Client: How does an antibody grip a patch of strands and loops where acidic side chains lie among small hydrophobic ones? My target is a bacterial DUF2283 domain-containing protein.

Target: MRVRFDQEADALYVRLDESPVVESEEIRPGVVLDLDQRGEIIGIEMLRIGQRLPTAELKRMEFHLE

Starting antibody Fv: VH: QVQLKESGPGLVQPSQTLSLTCTVSGFSLSVYEVNWVRQATGRGLEWMGGVNHWGDINYNSALKSRLTITRDTSKSQVFLKMHSLQSEDTATYYCARLFFSPFSDDYNTYAWGQGTTVTVSS VL: DIQMTQSPASLSASLGETVTIECRASEDVRSKLAWYQQKPGKSPQLLIYNANNLETGVPSRFSGSGSGTQYSLKINSLQSEDVASYFCQHSRRAPFTFGGGTKLELK

Modelled complex:
């Protein structure tokens, strides 16, 4: 799983699989699902992320395994 | 200010490899996709392939076996190489932004290059 | 792959007439459909995006309609500058194929 914050695009990207993206669907304003050839969701994009979170919160990530 | 410019040879011999460059300005390749489209004289438009903001490459199925698209984001360039040229490959080649992009406030901008004509002659 | 079938392939009409160009997709394209105008020697220009949205600067006599697999471009009150080729293209899922085109001529 790859997570990227792109400052130029003001976007948070989450990529779950490296299969090529063939289809993208905006399911809500600023939220995009990326699909592979099988129709599986392999990426999530959150646009205008600076309007959703303070910059300090974008630099912090917690990952919990339960 | 969004611009795309195609460059490459105008005349190529059969069986040779075509190499084209699309140089973009006014936008980032890490945010917007770029597509290659060709058109033979008096014919329709054929989508050849494209590279999205992830760097994923998609190809027209009929061309996939002899077509390679790559990019260099730092140089703002997208490249097209096509092997085994034949007379049917004589066309004007365009690079373009073709899709509504939700990735920026400027997401409704479409743009086409001026095109470059490639003649394949024996 | 999604195939686009465009009809008619050519069309002759008189000034002031209303013309309609059809585009059919082999699968639902969810209104992710564009219409382009191309005049001889020029790059294609966008007329309609997302099936029915008029691009900025395009005259209001152009309109798009349709959903699912069936789409139409309508030109009301045909003018001489509308002599061109017209293409549809879907953007639902790669490969992003074009229709075969419609060449519009004046009678």
């Amino acid at each position: 799983m790859r997570v990227r914050f792109d400052q130029e695009a003001d976007a948070l990207y989450v990529r779950l699989d490296e299969s090529p993206v063939v289809e993208s669907e905006e399911i809500r304003p600023g939220v995009v699902l990326d699909l592979d050839q099988r129709g599986e969701i392999i990426g999530i994009e959150m646009l205008r992320i600076g309007q959703r979170l303070p910059t300090a919160e974008l630099k912090r990530m917690e990952f919990h395994l339960e | 200010q969004v611009q795309l410019k195609e460059s490459g040879p105008g005349l190529v011999q059969p069986s040779q490899t075509l190499s084209l460059t699309c140089t973009v300005s006014g936008f980032s390749l890490s945010v917007y996709e770029v597509n290659w489209v060709r058109q033979a004289t008096g014919r329709g438009l054929e989508w050849m392939g494209g590279v999205n903001h992830w760097g994923d490459i998609n190809y027209n199925s009929a061309l996939k076996s002899r077509l390679t698209i790559t990019r260099d984001t730092s140089k703002s360039q997208v490249f097209l190489k096509m092997h085994s040229l034949q007379s049917e490959d004589t066309a004007t080649y365009y690079c373009a932004r073709l899709f509504f992009s939700p990735f920026s406030d400027d997401y409704n901008t479409y743009a086409w290059g001026q095109g470059t004509t490639v003649t394949v002659s024996s | 792959d999604i195939q686009m079938t465009q009809s008619p392939a050519s069309l002759s009409a008189s000034l002031g007439e209303t013309v309609t160009i059809e585009c059919r997709a082999s699968e639902d394209v969810r209104s992710k459909l564009a219409w382009y105008q191309q005049k001889p020697g020029k790059s294609p220009q966008l007329l309609i995006y997302n099936a029915n949205n008029l691009e900025t600067g395009v005259p209001s006599r152009f309109s798009g309609s349709g959903s699912g697999t069936q789409y139409s471009l309508k030109i009301n009150s045909l003018q001489s500058e509308d002599v061109a080729s017209y293409f549809c293209q879907h953007s639902r899922r790669a490969p992003f194929t074009f229709g075969g085109g419609t060449k519009l001529e004046l009678k």

Consultant: It has to cover the hydrophobic groups while satisfying nearby charges and exposed backbone. All structures and binding effects here are computed and would need testing by experiment. Numbering runs sequentially along each chain.

Initially, heavy-chain H53 and W54 lie against target Y13, D56 pairs with target R15, and P102 and F103 cover target V32. Light-chain CDR3 meets target V22 and E23. This design is our reference until a variant scores above it.

Client: What about heavy-chain N to S at position 58, with light-chain R to A at position 30?

Consultant: Predicted affinity is lower. In the reference, N58 in CDR2 hydrogen-bonds to the backbone of target V21, and R30 in CDR1 grazes target E23 and E25. Serine may be too short and alanine has no charge, but the variant's placement is too uncertain to tell.

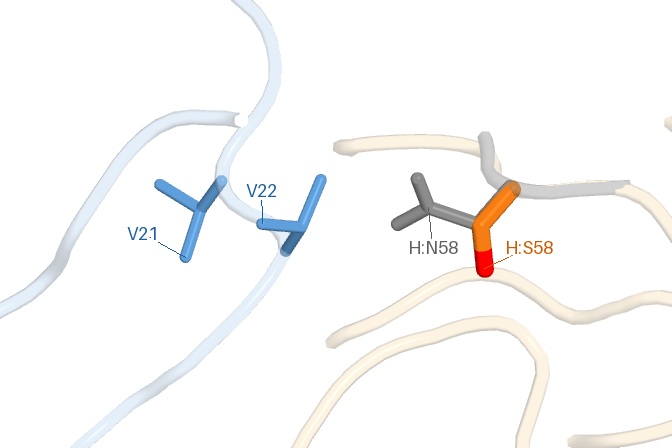
Heavy-chain N to S at position 58, overlaid on the reference pose near target V21 and V22, with the old side chain gray, the new orange and target residues blue. Throughout, dashed lines are the polar contacts of just the one model drawn; the description keeps to bonds found in a majority of the models.

Client: Light-chain R to S at position 92 and R to Y at position 93?

Consultant: That is computed to be strongly unfavorable. R92 forms a salt bridge with target E23, and R93 rests against V22 and E23. No reliable pose emerges, though removing both positive charges beside a glutamate is a plausible cause.

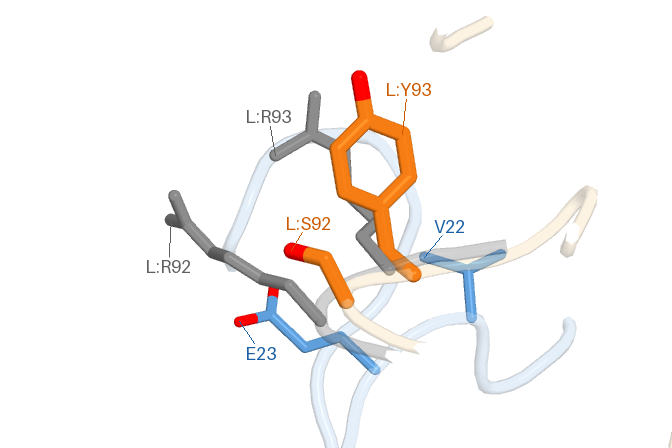
Light-chain R to S at position 92 and R to Y at position 93, with target V22 and E23.

Client: Heavy-chain H to Y at position 53, plus N to K at position 58?

Consultant: It scores far below the reference. H53 lies on target Y13 and hydrogen-bonds to E45, while N58 holds the V21 backbone. Longer side chains may not fit these polar contacts, but the model cannot place the variant dependably.

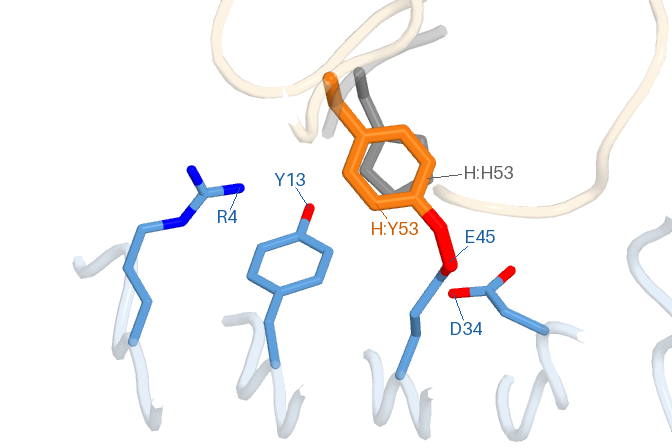
Heavy-chain H to Y at position 53, with target R4, Y13, D34 and E45.

Client: Heavy-chain S to G at position 28 and N to Y at position 52?

Consultant: Predicted affinity is much lower, and the binding mode is unresolved. S28 only brushes target E8, and N52 only brushes V21, so the old contacts explain little. A large ring might crowd CDR2.

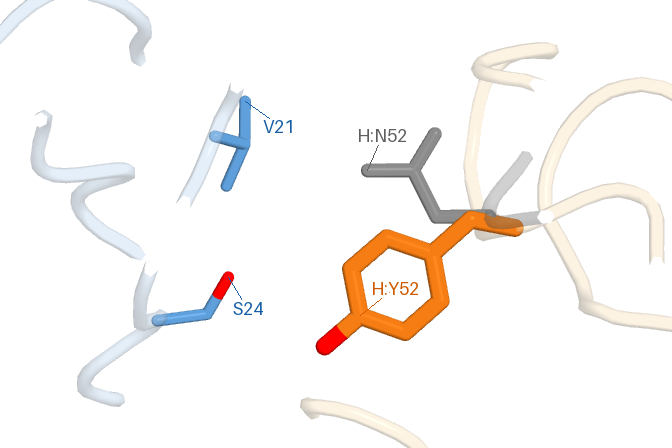
Heavy-chain N to Y at position 52, with target V21 and S24.

Client: Heavy-chain P to Y at position 102, with T to K at position 109?

Consultant: This CDR3 pair is computed to be favorable and becomes the reference. Y102 covers target V32 as proline did, and heavy-chain W54 gains packing against target D34 and G43. Neither residue at 109 makes steady contact. Tyrosine's broader surface may suit the site, though either mutation could be responsible.

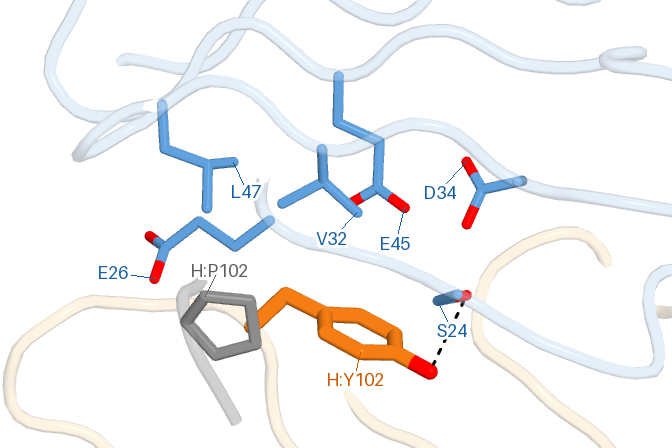
Heavy-chain P to Y at position 102, with target S24, E26, V32 and L47.

Client: Heavy-chain S to R at position 30 and D to R at position 56?

Consultant: Predicted affinity falls sharply. S30 in CDR1 hydrogen-bonds through its backbone to target R4. D56 pairs with target R15, touches P20 and V21, and hydrogen-bonds to the V21 backbone. There is no trustworthy new pose, but both mutations bring arginine near arginine, suggesting repulsion.

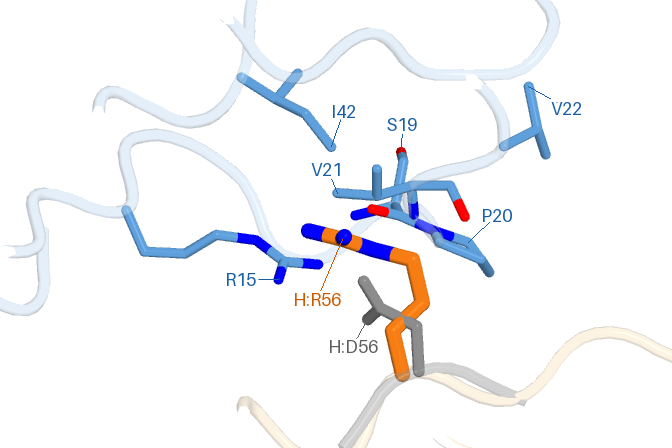
Heavy-chain D to R at position 56, overlaid on the reference pose near target R15, P20 and V21.

Client: Heavy-chain S to T at position 30 and F to M at position 103, with light-chain V to I at position 29?

Consultant: This variant scores above the reference and replaces it. T30 keeps the backbone bond to target R4. F103 lies against target A11 and L47, whereas M103 lies against A9 and L47. Light-chain position 29 stays out of steady contact. Flexible methionine may fit this hydrophobic patch better, but its contribution is not isolated.

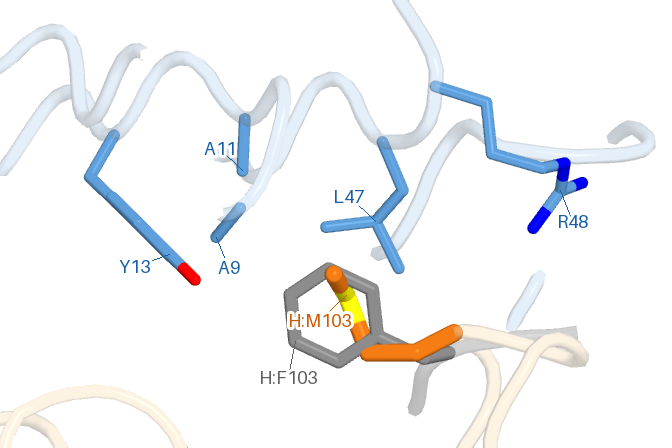
Heavy-chain F to M at position 103, with target A9, A11 and L47.

Client: Heavy-chain D to G at position 56, with light-chain R to H at position 92 and R to L at position 93?

Consultant: The set is computed to be highly unfavorable, with no convincing pose. It removes the charges that pair with target R15 and E23, and replaces the arginine lying on V22 and E23. Losing both salt bridges could account for that.

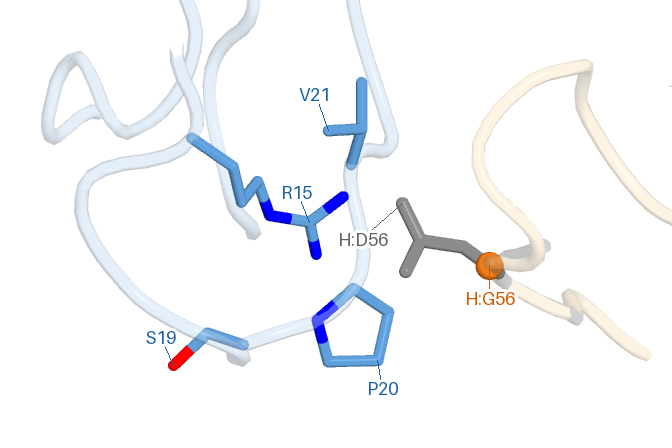
Heavy-chain D to G at position 56, overlaid on the reference pose near target R15, P20 and V21.

Client: Heavy-chain N to W at position 52 and S to E at position 104, with light-chain R to K at position 93?

Consultant: It scores far below the reference, and its position on the target is uncertain. Beforehand, N52 skims target V21, S104 hydrogen-bonds to R48, and R93 contacts V22 and E23. A second aromatic at 52 again suggests crowding, although the accompanying mutations cloud that inference.

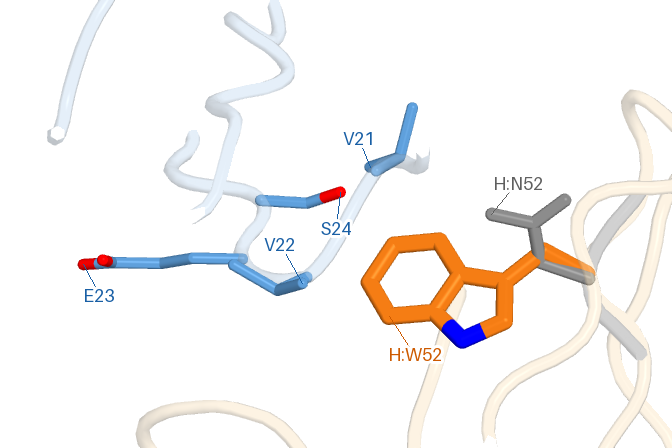
Heavy-chain N to W at position 52, with target V21 through S24.

Client: Heavy-chain Y to R at position 102, with light-chain R to K at position 92?

Consultant: Predicted affinity is lower. Y102 now covers target E26 and V32, with a backbone hydrogen bond to R48. R102 trades these for a salt bridge to E45, while K92 still pairs with E23. Heavy-chain M103 leaves target A9 and L47 for E26, heavy-chain T30 gains a bond to D6, and light-chain R30 loses a salt bridge to E23. The new polar contacts apparently do not repay those losses.

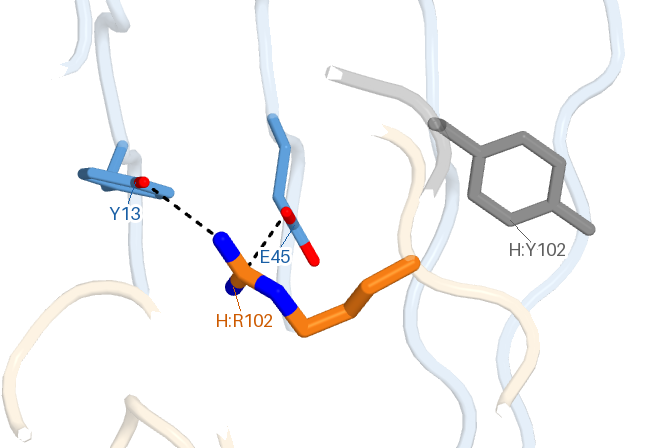
Heavy-chain Y to R at position 102, with the old binder overlaid on the new pose near target Y13 and E45.

Client: Heavy-chain N to S at position 58, with light-chain R to T at position 30?

Consultant: That is computed to be very unfavorable. N58's bond to the target V21 backbone disappears, as do the salt bridges R30 makes to E23 and E25 in this reference. Neither replacement makes steady contact, and light-chain R93 and A94 stop packing on V22. The shorter side chains seem unable to secure this stretch.

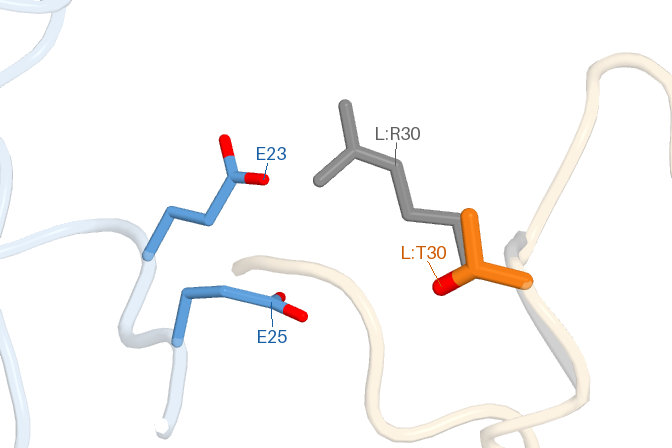
Light-chain R to T at position 30, with target E23 and E25.

Client: Heavy-chain F to M at position 100 and light-chain A to V at position 94?

Consultant: Predicted affinity is higher, so both carry forward. V94 keeps alanine's backbone-to-backbone hydrogen bond and packing with target V22, perhaps offering more hydrophobic surface. Position 100 has no steady contact either way. Heavy-chain Y102 gains packing and a hydrogen bond at target S24. However, heavy-chain W54 loses its bond to D34, light-chain K32 its bond to S24, and light-chain R93 its contact with V22, so the contacts only partly explain the gain.

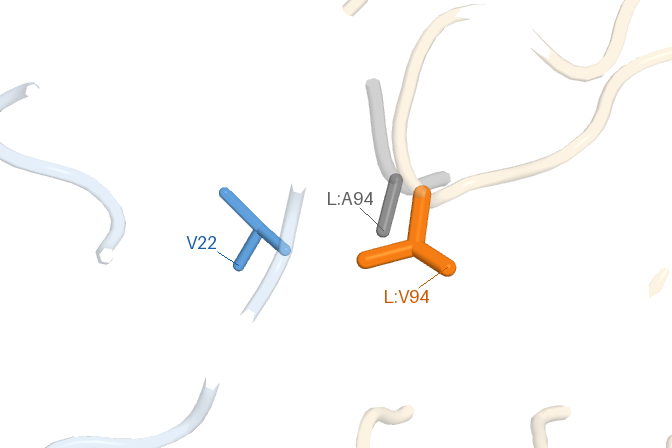
Light-chain A to V at position 94, with target V22.

Client: Heavy-chain S to I at position 104, with light-chain R to K at position 93?

Consultant: It scores about level with the reference, which stays. I104 rests on target R48, which serine now only grazes, and K93 lies against E23 as arginine does. Both positions appear to allow some variation.

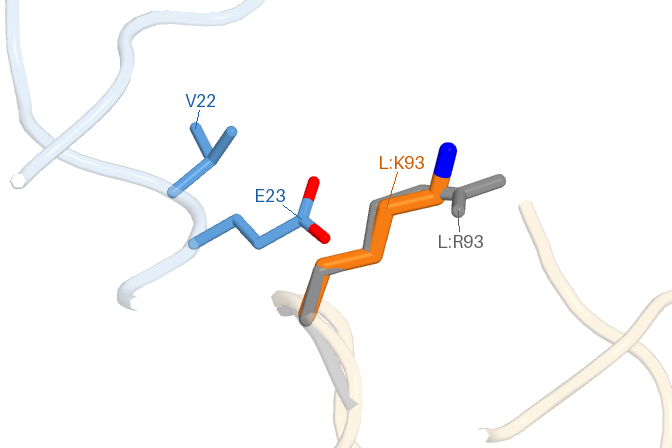
Light-chain R to K at position 93, with target V22 and E23.

Client: Light-chain R to I at position 30 and R to W at position 93?

Consultant: Predicted affinity is far lower. W93 still touches target E23, but I30 gives up the salt bridges to E23 and E25. Heavy-chain Y102 loses its S24 and R48 contacts. New contacts from heavy-chain W54, Y102 and M103 to target D34, L47 and E26, respectively, evidently fail to compensate. This acidic stretch probably needs positive partners.

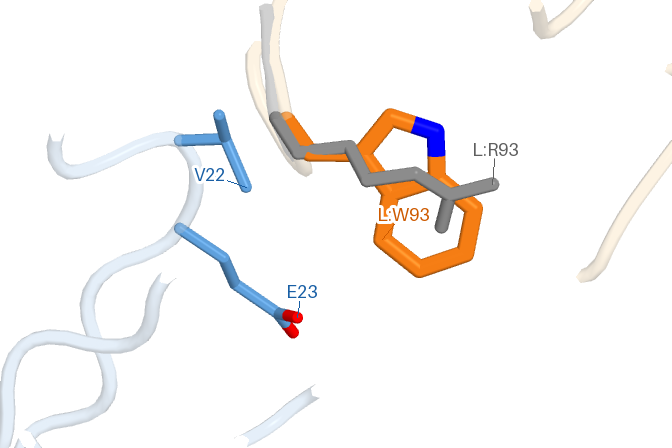
Light-chain R to W at position 93, with target V22 and E23.

Client: Heavy-chain N to D at position 58 and S to A at position 104?

Consultant: The pair is computed to be unfavorable. D58 merely brushes target V22, losing the bond to the V21 backbone. Aspartate matches asparagine's size but lacks its hydrogen-bond donor, which may matter here. A104 grazes R48 as serine does, and heavy-chain V31 loses contact with target A9.

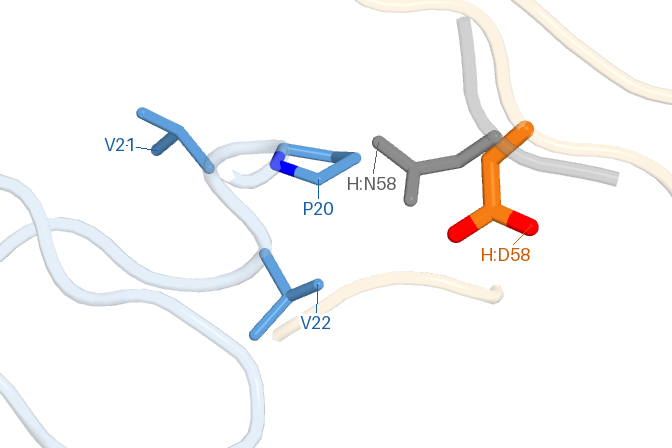
Heavy-chain N to D at position 58, with target P20, V21 and V22.

Client: Heavy-chain T to S at position 30 and Y to M at position 102, with light-chain R to K at position 92?

Consultant: It scores below the reference. S30 keeps the bond to target R4. M102 retains the E26, V32 and R48 contacts but loses tyrosine's packing and hydrogen bond at S24, plausibly for want of the ring and hydroxyl. K92 keeps the E23 salt bridge without arginine's packing. Both replacements of Y102 come with K92, so their effects remain entangled.

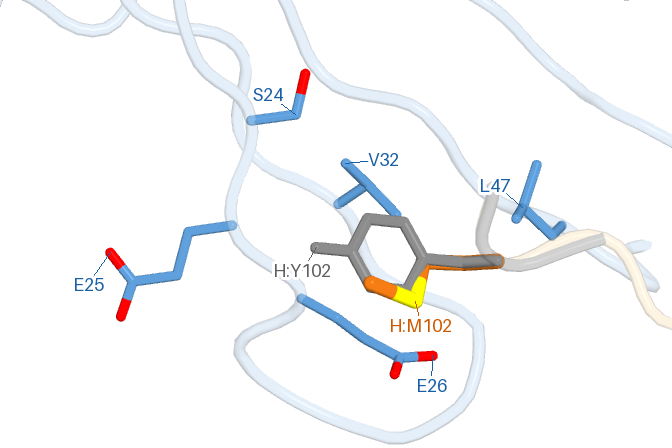
Heavy-chain Y to M at position 102, with target S24, E26 and V32.

Client: Which design comes out best overall?

Consultant: The current reference, with heavy-chain T30, M100, Y102, M103 and K109, and light-chain I29 and V94. Its predicted affinity is far higher than the starting design's, and its interface is modelled with confidence.

Final Fv: VH: QVQLKESGPGLVQPSQTLSLTCTVSGFSLTVYEVNWVRQATGRGLEWMGGVNHWGDINYNSALKSRLTITRDTSKSQVFLKMHSLQSEDTATYYCARLFMSYMSDDYNKYAWGQGTTVTVSS VL: DIQMTQSPASLSASLGETVTIECRASEDIRSKLAWYQQKPGKSPQLLIYNANNLETGVPSRFSGSGSGTQYSLKINSLQSEDVASYFCQHSRRVPFTFGGGTKLELK

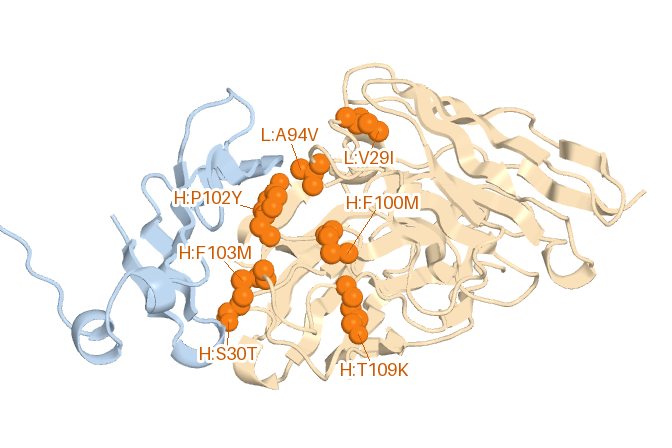
The final complex, with the target pale blue, the binder pale orange and side chains that differ from the start as orange spheres.

Client: So what does this target want from a binder?

Consultant: The predictions favor hydrophobic packing bordered by matched charges and backbone hydrogen bonds, though no mutation is assessed alone. On the heavy-chain side, that means H53 at target Y13 and E45, and W54, never varied, across Y13, R15 and V21. It also means acidic D56 facing R15, amide N58 at the V21 backbone, aromatic Y102 spanning S24, E26 and V32, and flexible, hydrophobic M103 against A9 and L47.

On the light-chain side, they favor arginines at 30 and 92 for target E23 and E25, arginine or lysine at 93, and a small hydrophobic residue at 94 against V22. They argue against large rings at heavy-chain 52, replacing the acid at 56 or the amide at 58, and stripping positive charge from the light-chain loops facing the glutamates.